# Design review: a helical minibinder against a SUI1 homolog

This site on the protein translation factor SUI1 homolog presents a binder with two kinds of surface. One part projects long, mostly charged side chains and a tyrosine, while the other is rich in small residues that leave the backbone exposed. The chemical problem is to cover both while compensating polar groups for the water they lose.

Target sequence: MIGGICPTCGLPKELCICEEVAKEQQRINVKVNKRRYGKEVTVIEGLDPTDIDLEDLSKFMKGKLACGGTVKGNSIELQGNHRDRVKELLSLKGYSTENIS

Starting binder, 92 residues: SNAVNVADEIAEKAAEEHPDVPEKEEVAEEVAKEIKDVAENQGEDEYVIMFLNGEIAEIDKILEGLPPDSEDAKGLRLMKSIYQKAKEILQS

Modelled complex:
Amino acid sequence: MIGGICPTCGLPKELCICEEVAKEQQRINVKVNKRRYGKEVTVIEGLDPTDIDLEDLSKFMKGKLACGGTVKGNSIELQGNHRDRVKELLSLKGYSTENIS
Amino acid sequence: SNAVNVADEIAEKAAEEHPDVPEKEEVAEEVAKEIKDVAENQGEDEYVIMFLNGEIAEIDKILEGLPPDSEDAKGLRLMKSIYQKAKEILQS
């Protein structure tokens, strides 16, 4: 079962570029909202869960930022104001900076 | 980690010690859940301590702009006490 088949495009896994293509097509919004007592959360919106593993991305962000957070629907919420750092991390993961607002 | 094992106990005791906070049990439970999530995701105590320091710093910044006897200030002090106790346990 080495090199399994991508369920989205039907190519062998080693030839599949679906995640890379999805990253270039995503329009991502990173915003900061207020919660209880004026504490802040950073919200990542615009991700398509059929192309992007949101739980994996959430785990990556939480690890790099040393913060709590969760996937809510098609968004990722991260405890704290990490807007600038999140935009940097998205760029490092291959998301186009012109598609990150 | 030790913080995961005792987070609920820390939160429960902190709520008892802050009787003037509305919804204190719910607030404390949210903080405990947050600590457990971070500890389970990161694994190492140093990362959990980094998280705790960040939360304490955010709370201290908000408190600078609040009347000391405001309801928000009271709730933030409850949350801070939980983060501080968790940090003490991890450093012991």

All structures and binding effects described here are computed, not measured.

In the starting design, binder E23 and E30 form salt bridges with target R36, binder E55 and E58 with target K39, and binder D37 with target K62. Binder V27, D72, L76 and M79 gather around target Y37, while binder M50 and F51 rest on target A66. Mutations always refer to the binder, and each trial builds on the best design so far.

## Trial 1: D37L/M50I/D72V/G75F

When introduced into this binder, D37L/M50I/D72V/G75F greatly impairs predicted binding. The variant cannot be placed reliably on the target, so only the old contacts are available. Leucine can reproduce neither binder D37's salt bridge with target K62 nor its hydrogen bond to the backbone of target G69. That is a plausible cost, but the other mutations also reshape the surface facing target A66 and Y37. The starting design stays.

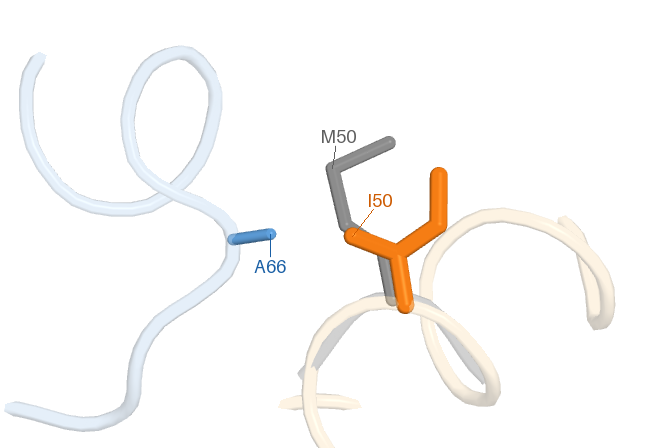
M50I near target A66, with the variant laid onto the earlier pose, the old side chain in gray, the new in orange and the target residue in blue. The close-ups each come from a single predicted structure, whose polar contacts are dashed; only those that persist from model to model count as bonds in the text.

## Trial 2: V38Y/E58K

As long as V38Y/E58K is included, the binder is predicted to fall far short of the starting design. No dependable complex emerges. E58K puts a positive charge where glutamate pairs with target K39, and V38Y adds a large ring where valine grazes target C67 and G68. Repulsion, crowding or both may be responsible, and neither mutation is kept.

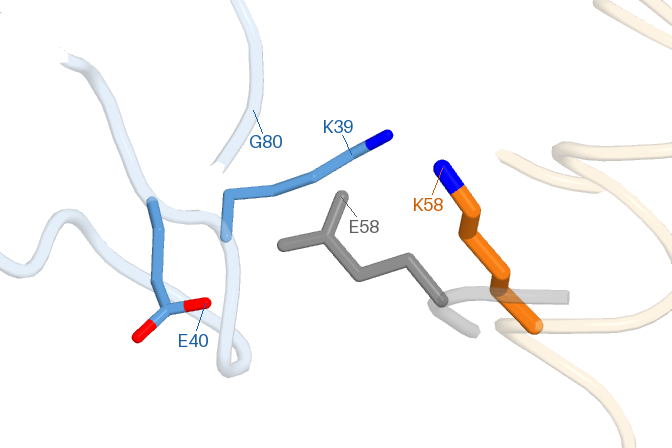
E58K with target K39, E40 and G80.

## Trial 3: E55Q/M79Y

Here E55Q/M79Y is evaluated, and the result is a tighter predicted binder than the starting design. On helix 3, binder Q55 replaces the salt bridge to target K39 with a hydrogen bond. On helix 4, binder Y79 keeps methionine's contact with target K39 but loses target Y37, which now meets binder V21 and the backbone of binder E23. Binder E58 also releases target K39. With so much rearrangement, neither mutation can take sole credit. Both are carried forward.

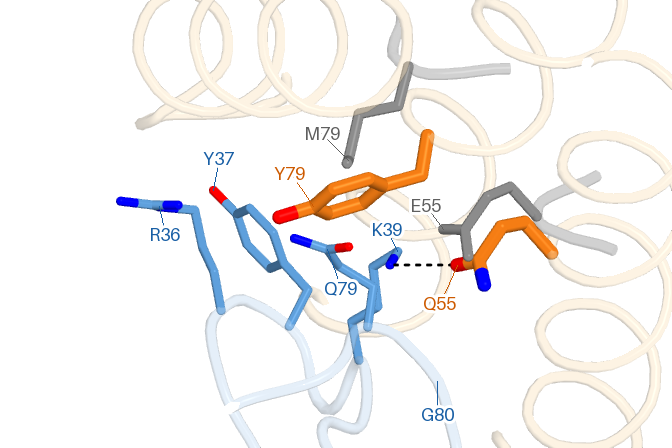
M79Y and E55Q with target R36, Y37, K39, Q79 and G80.

## Trial 4: Y79D

The computed result for Y79D is weaker binding. The aspartate forms a salt bridge with target K39 and touches target Y37, but binder V21 and E23 lose their recently gained contacts. The new ion pair may not repay the cost of stripping water from a short carboxylate at a packing position. Tyrosine stays.

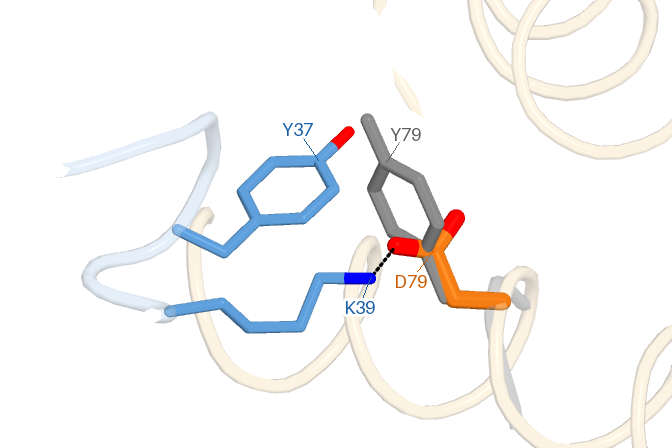
Y79D with target Y37 and K39, the old binder laid onto the new pose.

## Trial 5: Q55R

According to the prediction, Q55R makes the binder much worse at holding the target. A hydrogen bond to target K39 gives way to a positive charge close to that lysine, so repulsion is the likely cause. A new salt bridge from binder E30 to the same lysine does not rescue the design, and glutamine is retained.

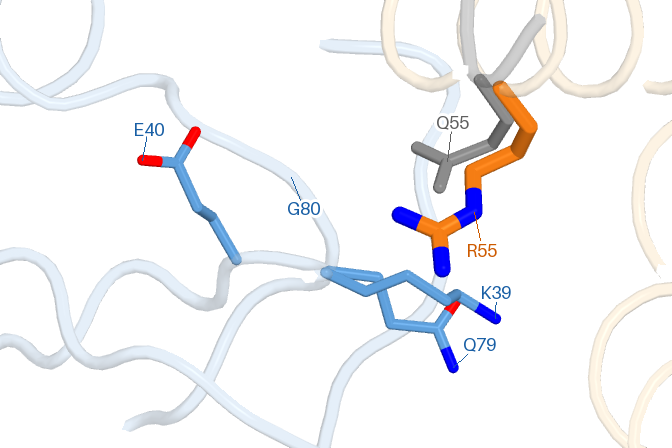
Q55R with target K39, E40, Q79 and G80.

## Trial 6: E58T/G75V

Introduce E58T/G75V and what you get is a decline in predicted binding. In the best design so far, binder E58 lies against target G80 and N81 and hydrogen-bonds to the latter's backbone. Threonine, probably too short, makes no lasting contact. Binder V75 adds packing against target Y37, apparently without making up the difference. Both mutations are dropped.

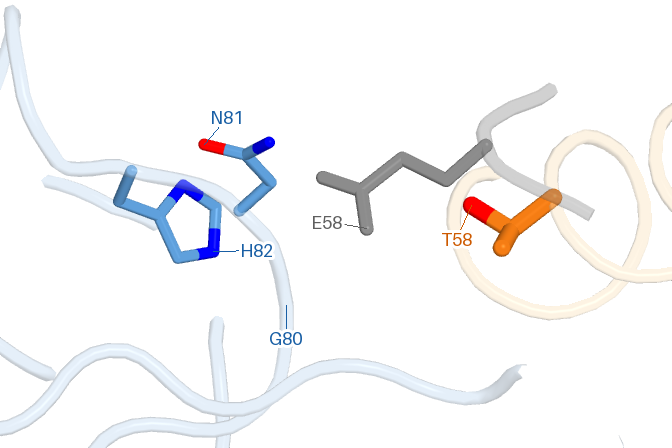
E58T with target G80, N81 and H82.

## Trial 7: E23D/Y47Q/L52A/Y79M

When introduced together, E23D/Y47Q/L52A/Y79M improves predicted binding. Where binder Y47 only brushes target A66, glutamine packs against it and hydrogen-bonds to the backbone of target G63. Restored binder M79 touches both target Y37 and K39, and binder E58 is back on that lysine. In the binder's loop, D23 nearly lets go of target R36, which gains a salt bridge from binder E26. Binder position 52 has no stable contact before or after.

The glutamine is an attractive explanation, since a slim amide suits exposed backbone, but its effect is not isolated. All four mutations are carried forward.

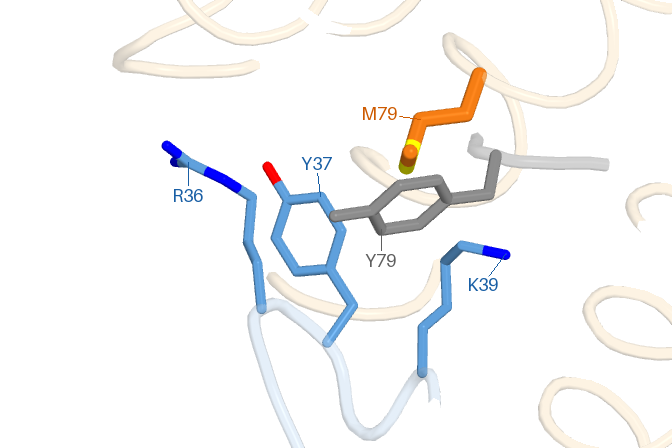
Y79M with target R36, Y37 and K39.

## Trial 8: E34D/Q47D/Q55E/G75V

With E34D/Q47D/Q55E/G75V included, the binder is expected to underperform the best design so far. Several changes look helpful: binder D34 adds a hydrogen bond to target Q79, binder E55 regains its salt bridge with target K39, and binder V75 meets target Y37. However, Q47D removes the bond to target G63, binder V27 leaves target R36 and Y37, and binder M79 leaves target K39. These losses seem to outweigh the gains, and the set is discarded.

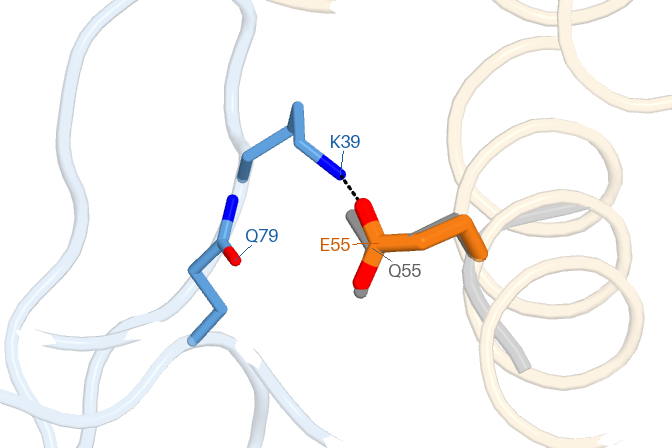
Q55E with target K39 and Q79.

## Trial 9: Q55Y/E58K

The pair under evaluation is Q55Y/E58K, and it gives a far looser predicted binder than the best design so far. The new contacts cannot be modelled with confidence. Both original side chains are polar partners of target K39, and they give way to a bulky ring and a like charge. The echo of trial 2 casts suspicion on E58K, although neither trial tests it alone. The pair is rejected.

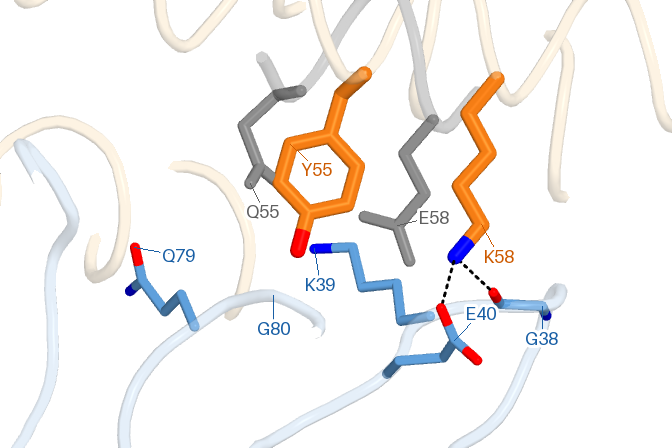
E58K and Q55Y with target G38, K39, E40, Q79 and G80.

## Trial 10: E34L/Q42R/I59F/D72L

For E34L/Q42R/I59F/D72L, the computation gives much weaker binding. The original binder residues touch target Q79, G63, K39 (only faintly) and Y37, respectively. Arginine may be unwelcome among the lysines around target G63, and phenylalanine may crowd helix 3, but without a trustworthy complex the cause is unresolved. Nothing is kept.

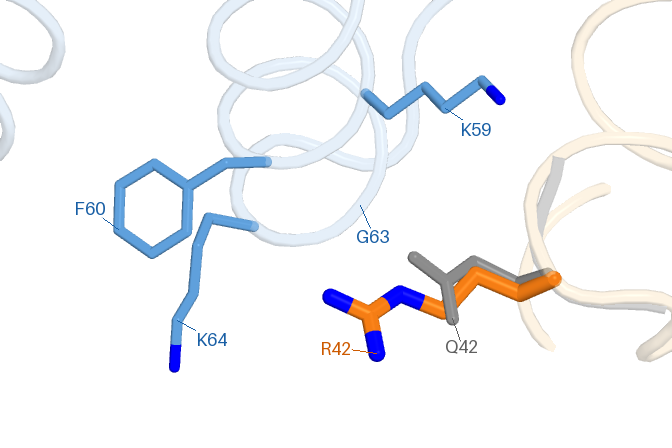
Q42R with target K59, F60, G63 and K64.

## Trial 11: F51M

According to the prediction, F51M makes the binder better at holding the target. On helix 3, binder F51 by now rests against target C67 and Q79, whereas methionine only skims target A66 and C67. Binder E34 also loses its packing against target Q79. The contacts do not explain the gain, though a flexible side chain might relieve strain imposed by the ring. F51M is carried forward.

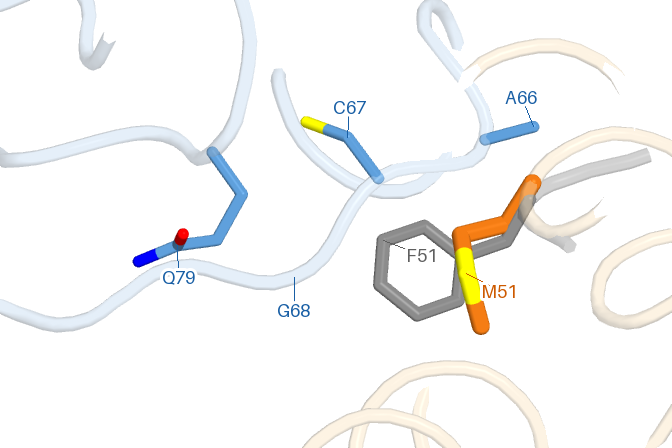
F51M with target A66, C67, G68 and Q79.

## Trial 12: E26K/E30R

Introduce E26K/E30R and there is no appreciable shift in predicted binding. Both helix 2 positions lose their salt bridges with target R36, and neither new side chain finds a regular partner. Binder V27 also slips off that arginine. These ion pairs seem to contribute little, perhaps because water competes well for them. The glutamates stay.

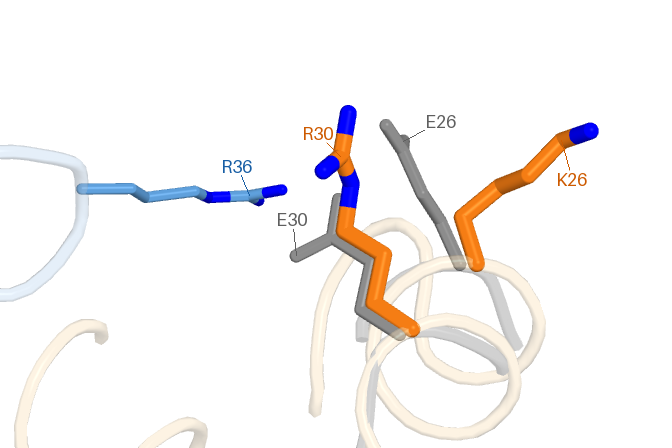
E30R and E26K with target R36.

## Trial 13: Q47N/L76I

When introduced into this binder, Q47N/L76I impairs predicted binding. Binder I76 preserves leucine's contacts with target Y37 and K39. Binder N47, one methylene shorter than glutamine, loses the hydrogen bond to target G63 and most of its contact with target A66. Insufficient reach is the likelier explanation, though isoleucine's branching could also matter. Neither mutation is retained.

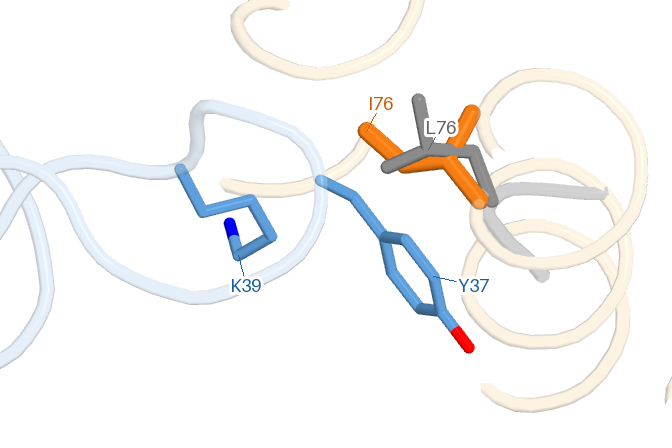
L76I with target Y37 and K39.

## Trial 14: E71P

As long as E71P is the only change, the binder is predicted to track the best design so far closely. Binder E71, on helix 4, hardly reaches target Y37, and proline makes no persistent contact. The position appears peripheral, and the mutation is not adopted.

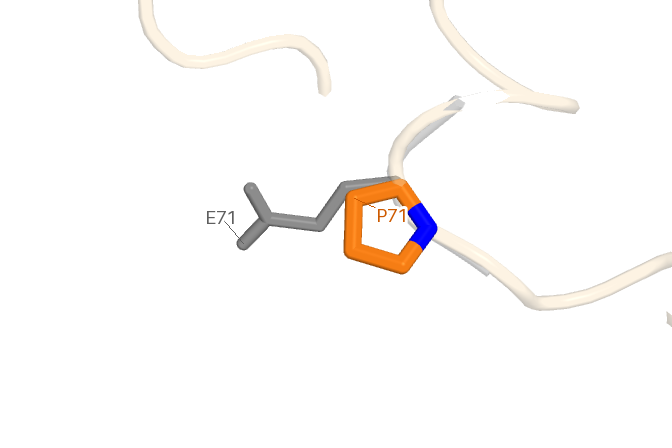
E71P, with no target residue close enough to be drawn.

## Trial 15: D37K/Q42F

This trial evaluates D37K/Q42F, and the result is a looser predicted binder than the best design so far. On helix 2, Q42F extends packing from target G63 to target K59 and K62. D37K, however, forfeits both the salt bridge with target K62 and the backbone hydrogen bond to target G69. Binder V38 and N41 also lose contact with target C67 and K59, respectively. Added packing apparently cannot replace this network, and both mutations are dropped.

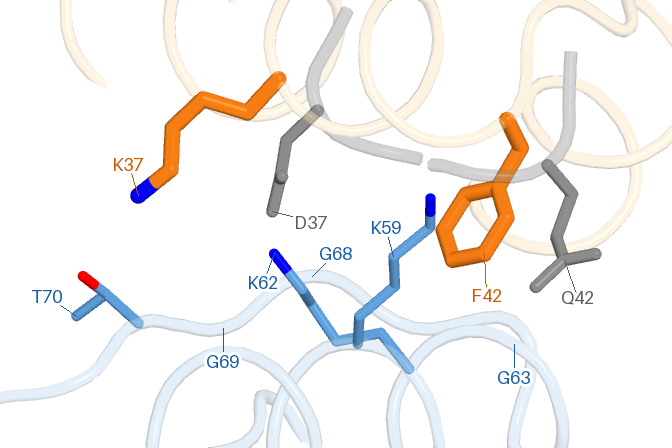
Q42F and D37K with target K59, K62, G63, G68, G69 and T70.

## Trial 16: Q42N/Q47I/D72V/M79E

The computed effect of Q42N/Q47I/D72V/M79E is weaker binding. Binder N42 loses touch with target G63, and binder I47 still meets target A66 but cannot supply glutamine's hydrogen bond. Binder V72 stays against target Y37. Binder E79 gains a salt bridge with target K39 as binder E58 loses its own, suggesting that the acids compete for the lysine. The set is not kept.

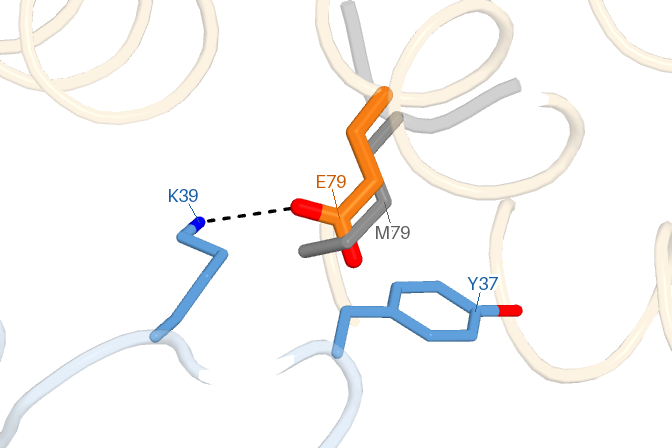
M79E with target Y37 and K39.

## The resulting design

The best design overall comes from trial 11 and is predicted to bind far better than the start. It carries E23D/Y47Q/F51M/L52A/E55Q, with position 79 back at methionine, and its interface is modelled with confidence.

Final sequence: SNAVNVADEIAEKAAEEHPDVPDKEEVAEEVAKEIKDVAENQGEDEQVIMMANGQIAEIDKILEGLPPDSEDAKGLRLMKSIYQKAKEILQS

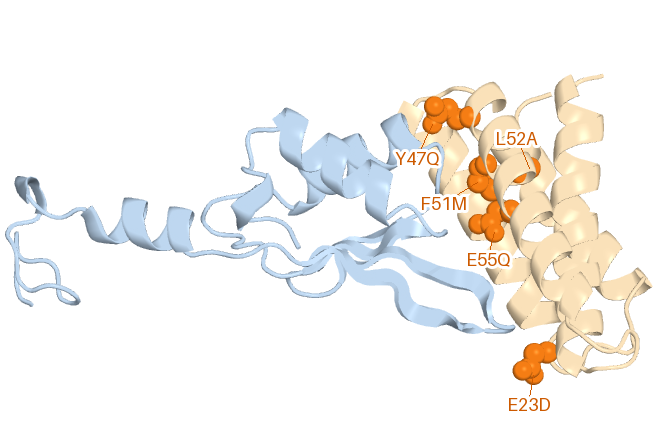
The whole final complex, with the target in pale blue, the binder in pale orange and the side chains that differ from the start as orange spheres.

## What this target wants from a binder

Around target Y37 and K39, the predictions favor a nonpolar cradle with well-placed polar partners. Binder V27, I62, L76 and M79 supply the packing, joined by D72, while binder E58 and Q55 engage the lysine's charged tip. Along the target's exposed backbone, they favor an acid at binder position 37 for target K62 and G69, and a full-length glutamine at binder position 47 for target G63. Binder N41 bonds to the backbone of target K59, and binder V38 and M50 cover target C67 and A66. At binder position 51, methionine is preferred to phenylalanine, the only gain traced to a single mutation.

The predictions disfavor arginine at binder position 55 and aspartate at 79. Combined mutations also argue, less directly, against lysine at binder position 37 or 58, glutamate at 79, shorter side chains at 47 or 58, and added bulk at 75. Binder positions 26, 30 and 71 appear tolerant. A salt bridge alone is a poor guide here, so a new one is best judged by the packing and backbone hydrogen bonds it displaces.